Target, a TetR family regulatory protein from Trueperella: MEMNNDPRYVRVRGQLCDAARRLALTKPADSITVAELTREAGVSRTTFYQHGDSPAQFVADMVVDVLQPYLDELIDAVATPNENYLLRWRETYVRMLTELREHREFLSALFAPNQPVVVGHITRRLALIFDAYVDEFTSHLREETVSNLWTAMATTQQVYNLIAVLVAWLGTDMKESPDVVVNTYLSLAPPWQLARFQDDGTVSLRRLRAISDIAAGARGRKL

Starting binder, an 88-residue minibinder: MSRLLERIARLINSKGAKRDLAFLYKFYLRRLARFLERVRERRRRRSSSSSSSSSEEEEARDAATLRYFEQALAALRAAYREVVARHR

The site is a hydrophobic patch (target Ile75, Leu128, Ile129 and Ala132) bordered by acidic residues, including Asp72, Asp76, Asp131, Asp135 and Glu136. The binder's second helix lays Phe23, Leu24 and Phe27 on the patch, while its arginines meet the border. All structures here are modeled, so every effect on binding is a prediction rather than a measurement. Each design makes one substitution in the reference, the best binder so far.

Changing phenylalanine 27 to lysine places predicted binding below the reference. The ring rests on target Ile75 and Ala132, and with lysine no reliable binding mode emerges. A charge probably suits these nonpolar neighbors poorly.

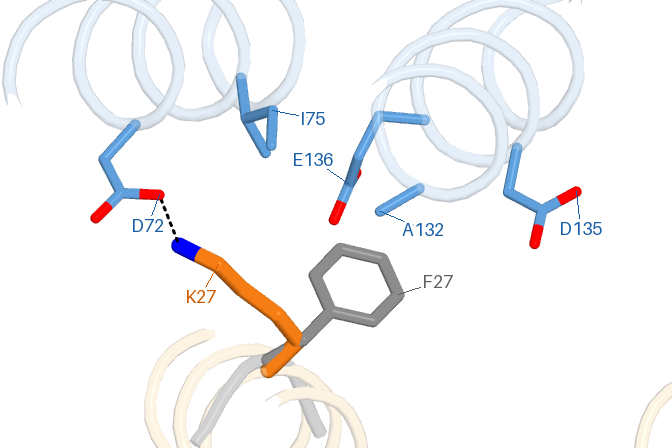
Phenylalanine 27 (gray) to lysine (orange), with target Asp72, Ile75, Ala132, Asp135 and Glu136 (blue). Each close-up shows one of several predicted models, with close polar atoms joined by dashes; the description keeps to bonds found in a majority of the models.

With leucine 24 to isoleucine, the binder is predicted to bind far worse. Leucine lies against target Leu128, whereas the variant cannot be placed with confidence. Both side chains are equally large, so branching near the backbone may spoil the fit or strain the helix.

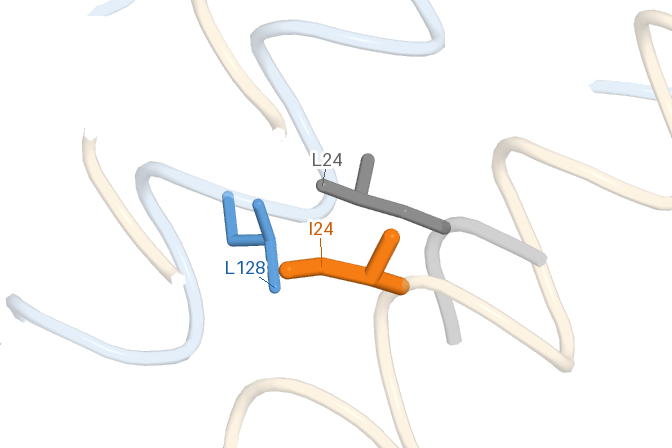
Leucine 24 to isoleucine, overlaid on the earlier pose, with target Leu128.

For serine 48 to glycine, the computed effect on binding is favorable. Neither residue at this loop position holds a target contact, but binder Lys26 gains a salt bridge to target Asp72. A more flexible loop may let the helices settle differently. This design becomes the reference.

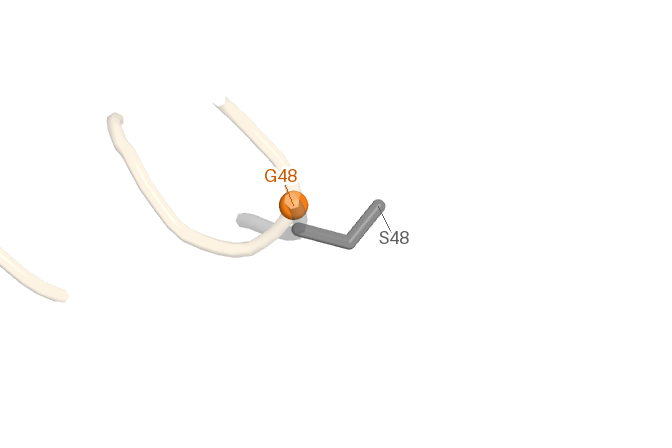
Serine 48 to glycine, with no target residue close enough to draw.

Under arginine 30 to glutamine, interaction is expected to be disfavored. In the reference, this second-helix arginine only grazes target Asp72 and Asp76. Glutamine keeps no lasting contact, and binder Arg19 and Lys26 each lose a salt bridge. Positive charge may help here even without close pairing.

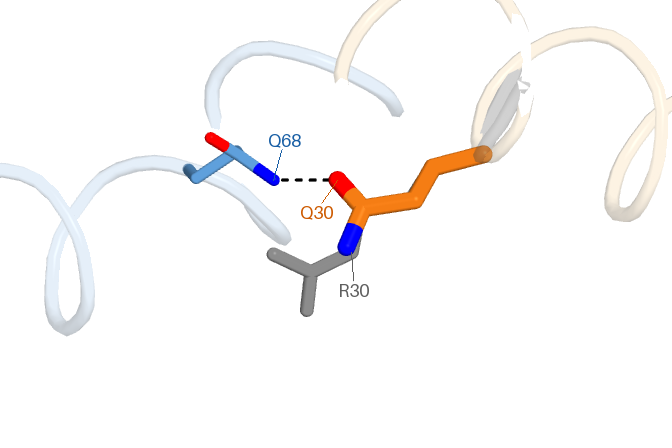
Arginine 30 to glutamine, the old binder overlaid on the new pose, with target Gln68.

With lysine 15 to arginine, predicted binding strength holds about steady. The loop lysine brushes target Asp53, Gln57 and Arg124, and arginine meets Asp53, Ser54 and Gln57 just as lightly. Binder Gly16 adds a backbone hydrogen bond to target Asp53 without evident benefit, and lysine stays.

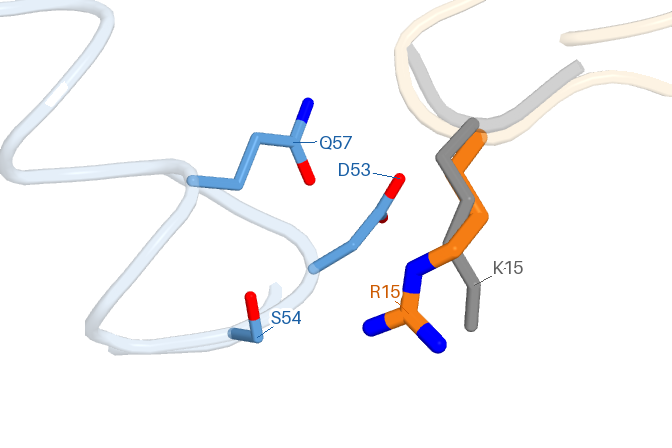
Lysine 15 to arginine, with target Asp53, Ser54 and Gln57.

Modeling puts leucine 21 to glycine far below the reference. Leucine hardly reaches target Met1, yet the variant has no dependable pose. Glycine probably destabilizes the second helix or removes packing within the binder.

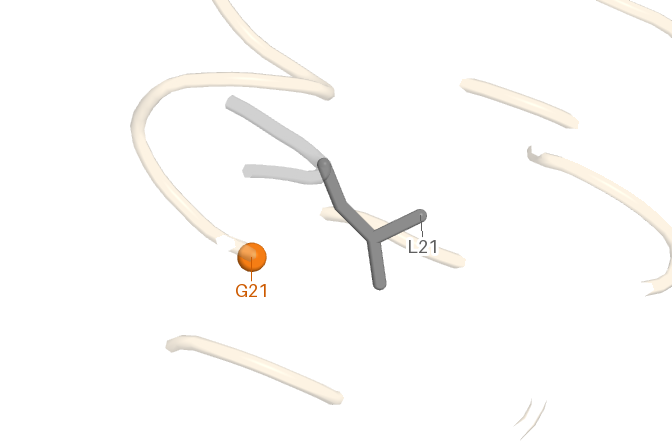
Leucine 21 to glycine, overlaid on the earlier pose.

With arginine 31 to serine, the modeled interface binds worse. From the second helix, arginine forms salt bridges to target Asp135 and Glu136, while serine only skims Ile75 and Glu136. The binder shifts, and its Arg19 and Arg34 each lose a salt bridge. This acidic edge appears to need reach and positive charge.

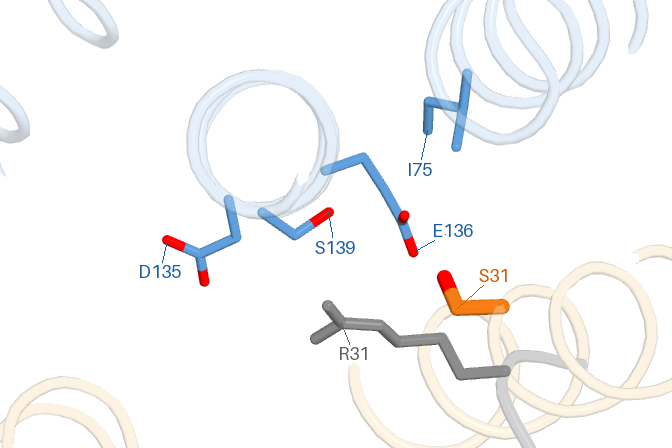
Arginine 31 to serine, with target Ile75, Asp135, Glu136 and Ser139.

For phenylalanine 23 to tryptophan, the prediction is neutral. The larger ring keeps target Gln68, Leu128, Ile129 and Ala132, reaches Ile75 and hydrogen bonds to Asp72. Salt bridges lost by binder Lys26 and Arg31 may offset those gains, and phenylalanine stays.

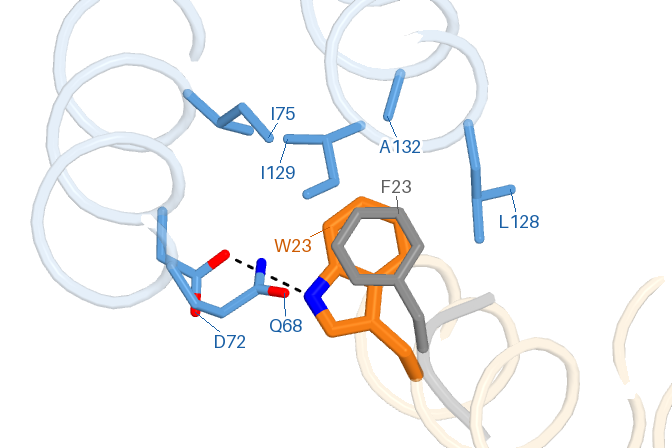
Phenylalanine 23 to tryptophan, with target Gln68, Asp72, Ile75, Leu128, Ile129 and Ala132.

Under tyrosine 80 to phenylalanine, interaction is expected to be essentially unaffected. Either ring on the third helix sits against target Met1, suggesting that the hydroxyl is dispensable. The reference stands.

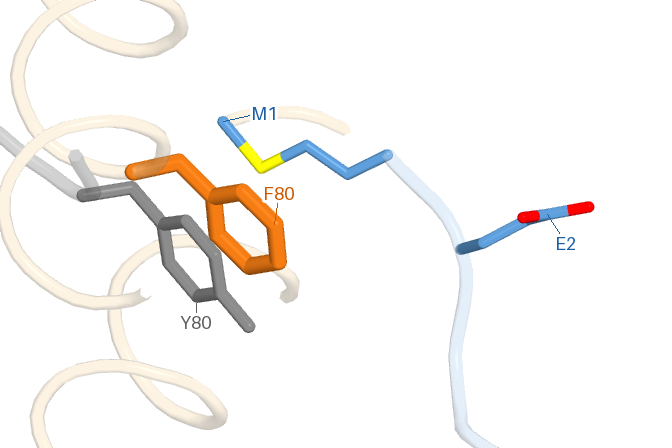
Tyrosine 80 to phenylalanine, with target Met1 and Glu2.

With leucine 76 to glutamine, predicted binding strength shrinks sharply. This third-helix leucine has only marginal contact with target Met1, and glutamine leaves the binder's placement uncertain. A polar amide may disrupt the packing between the binder's helices.

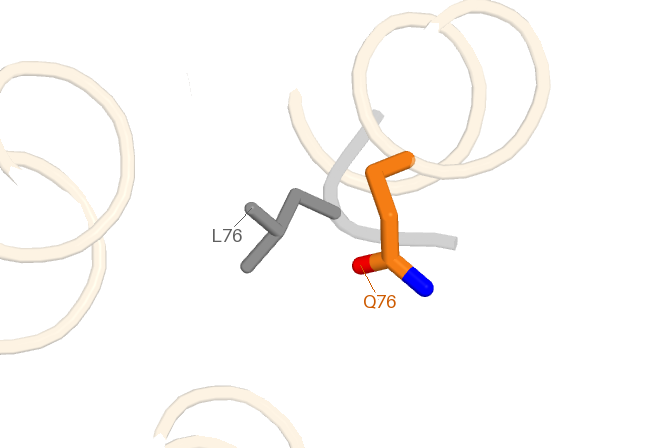
Leucine 76 to glutamine, overlaid on the earlier pose.

Tyrosine 28 to glutamate falls far below the reference in predicted binding. The second-helix tyrosine has no persistent target contact, so lost contacts do not explain why the variant lacks a convincing pose. The ring may support the fold, or the acidic site may repel glutamate.

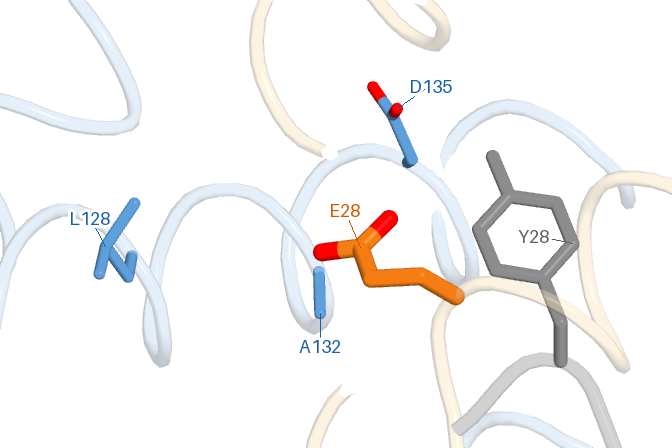
Tyrosine 28 to glutamate, with target Leu128, Ala132 and Asp135.

With lysine 18 to arginine, the modeled interface binds much as before. Lysine, on the second helix, has no regular target partner, and arginine only brushes target Asn4 and Tyr9. Such light contact seems to add little, and lysine stays.

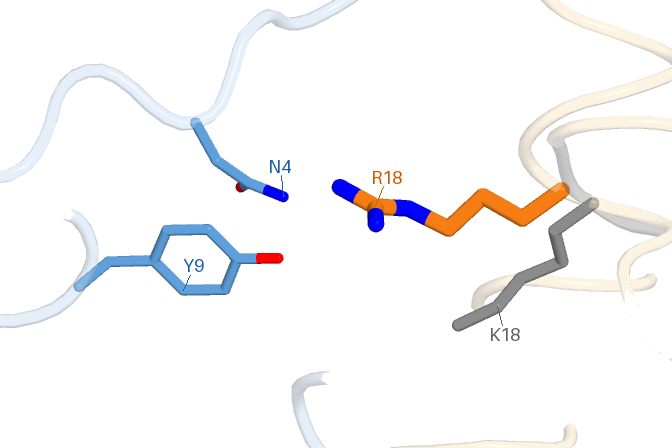
Lysine 18 to arginine, with target Asn4 and Tyr9.

For leucine 4 to isoleucine, the computed effect is neutral. Neither first-helix side chain steadily engages the target. Binder Arg7 gains a salt bridge to target Asp135 while binder Asp20 loses one to target Arg124, perhaps an even trade. The reference is unchanged.

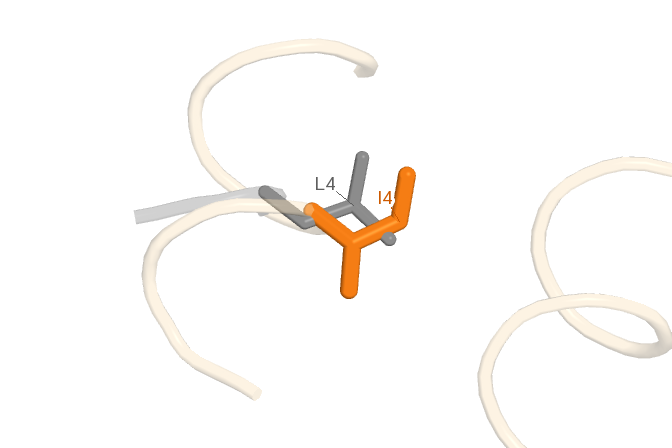
Leucine 4 to isoleucine, with no target residue close enough to draw.

Under phenylalanine 27 to leucine, interaction is predicted to be favored. The ring touches target Ile75, Ala132 and Glu136, and leucine keeps only Ala132. However, binder Phe23 now reaches target Ile75, and binder Arg7 meets target Leu128. A smaller side chain that is still nonpolar may let its neighbors seat better. This design becomes the reference, retaining Gly48.

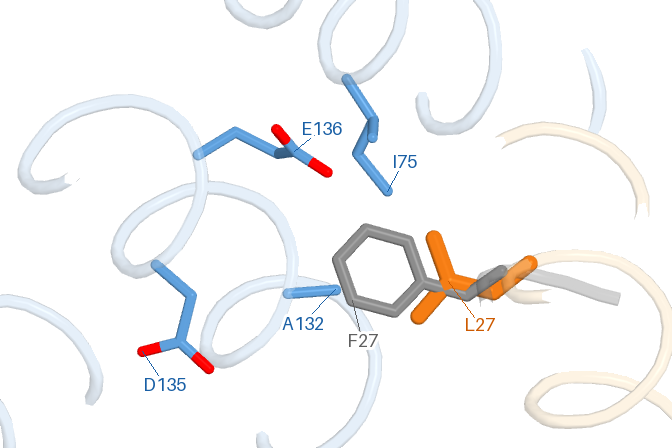
Phenylalanine 27 to leucine, with target Ile75, Ala132, Asp135 and Glu136.

With tyrosine 25 to tryptophan, computed binding strength drops steeply. Tyrosine leans from the second helix onto target Met1, and tryptophan yields no trustworthy pose. The double ring may be too bulky for this space.

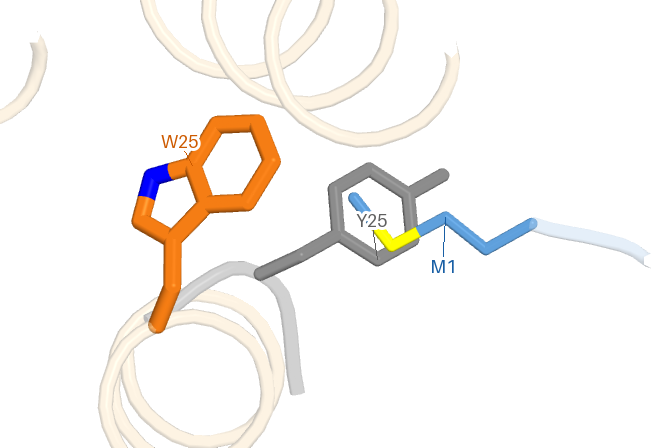
Tyrosine 25 to tryptophan, overlaid on the earlier pose, with target Met1.

Modeling places glutamate 70 to glutamine above the reference. Neither third-helix residue holds a target contact, but the binder repositions. Its Arg3 and Arg7 settle against target Thr151 and Asp131, respectively. Its Arg19 leaves the like-charged target Arg13 and hydrogen bonds to the backbone of target Tyr49. Removing a negative charge may ease the approach to an acidic site. Gln70 joins Gly48 and Leu27 in the reference.

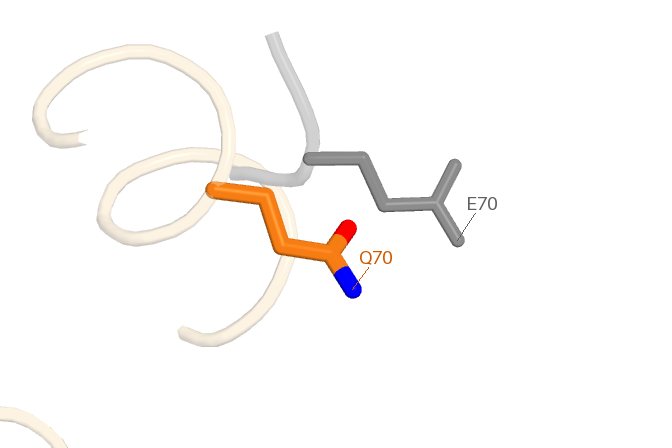
Glutamate 70 to glutamine, with no target residue close enough to draw.

With arginine 19 to histidine, the binder is predicted to bind about as well. Histidine keeps the hydrogen bond to the target Tyr49 backbone and the packing against His51, Gly52 and Asp53. It lacks the salt bridge to Asp53, which therefore seems dispensable. Arginine stays.

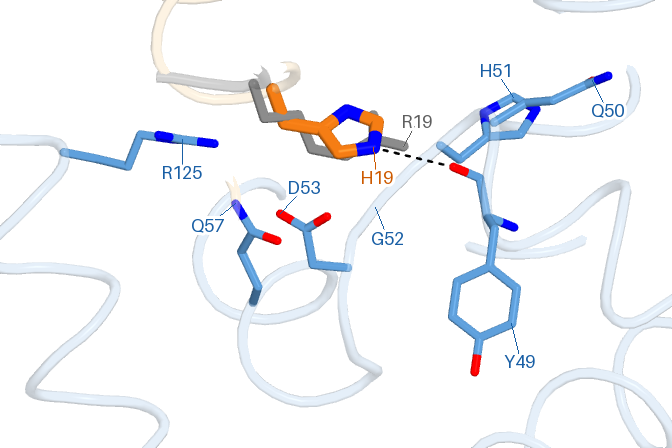
Arginine 19 to histidine, with target Tyr49, His51, Gly52 and Asp53.

For tyrosine 25 to asparagine, the prediction is strongly unfavorable. Asparagine still touches target Met1, but the binder moves: its Arg3 loses target Thr151, and its Arg19 trades target Tyr49 and Gly52 for Asp61. With tryptophan also faring badly, tyrosine's size and shape probably matter more than the Met1 contact alone.

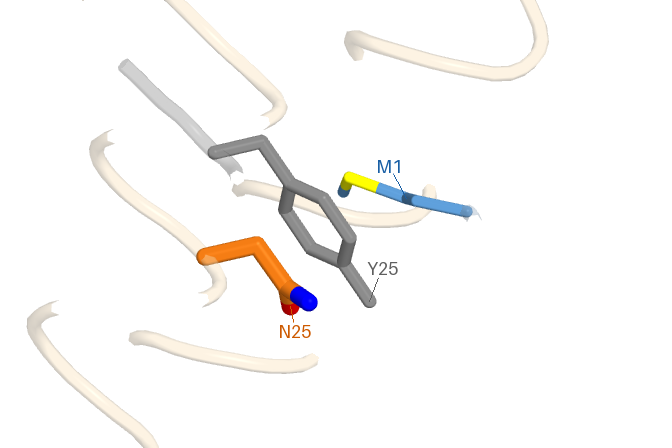
Tyrosine 25 to asparagine, with target Met1.

The best design overall combines phenylalanine 27 to leucine, serine 48 to glycine and glutamate 70 to glutamine. It is predicted to bind far better than the start, with a confidently modeled interface.

Final binder: MSRLLERIARLINSKGAKRDLAFLYKLYLRRLARFLERVRERRRRRSGSSSSSSSEEEEARDAATLRYFQQALAALRAAYREVVARHR

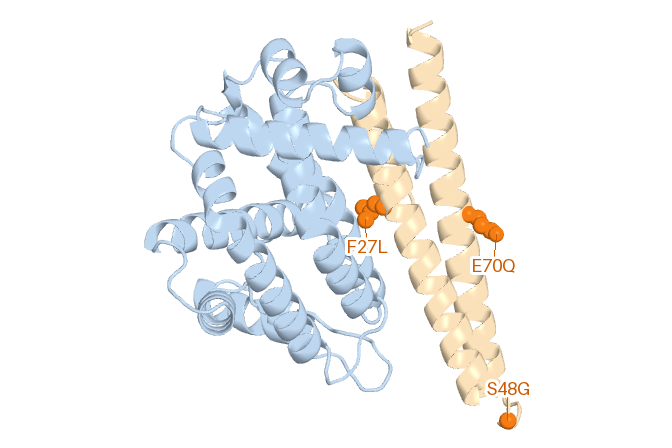
The final complex, with the target pale blue, the binder pale orange and the side chains that differ from the start as orange spheres.

The predictions favor a nonpolar helical face flanked by positive charge. Binder Phe23 covers target Val64, Arg125, Leu128 and Ile129, and binder Leu24 adds packing on Leu128. Position 23 accepts a larger aromatic, while 24 prefers leucine to isoleucine. Position 27 does best with leucine, although it holds no steady contact in the final pose. Against target Met1, binder position 25 favors tyrosine, and 80 takes tyrosine or phenylalanine.

Around this center, binder Arg3 and Arg7 pair with target Asp135, and Arg7 also with Asp131. Binder Arg30 and Arg31 pair with target Asp72 and Glu136, respectively, binder Arg34 and Arg38 with target Asp76, and binder Asp20 with target Arg125. Arginine or histidine at binder position 19 fits the target stretch from Tyr49 to Asp53.

Within the binder, the models argue against neutral replacements at 30 and 31, lysine at 27, and tryptophan or asparagine at 25. They also favor keeping Leu21, Tyr28 and Leu76 and adopting Gly48 and Gln70, all positions that affect predicted binding while making little or no contact with the target.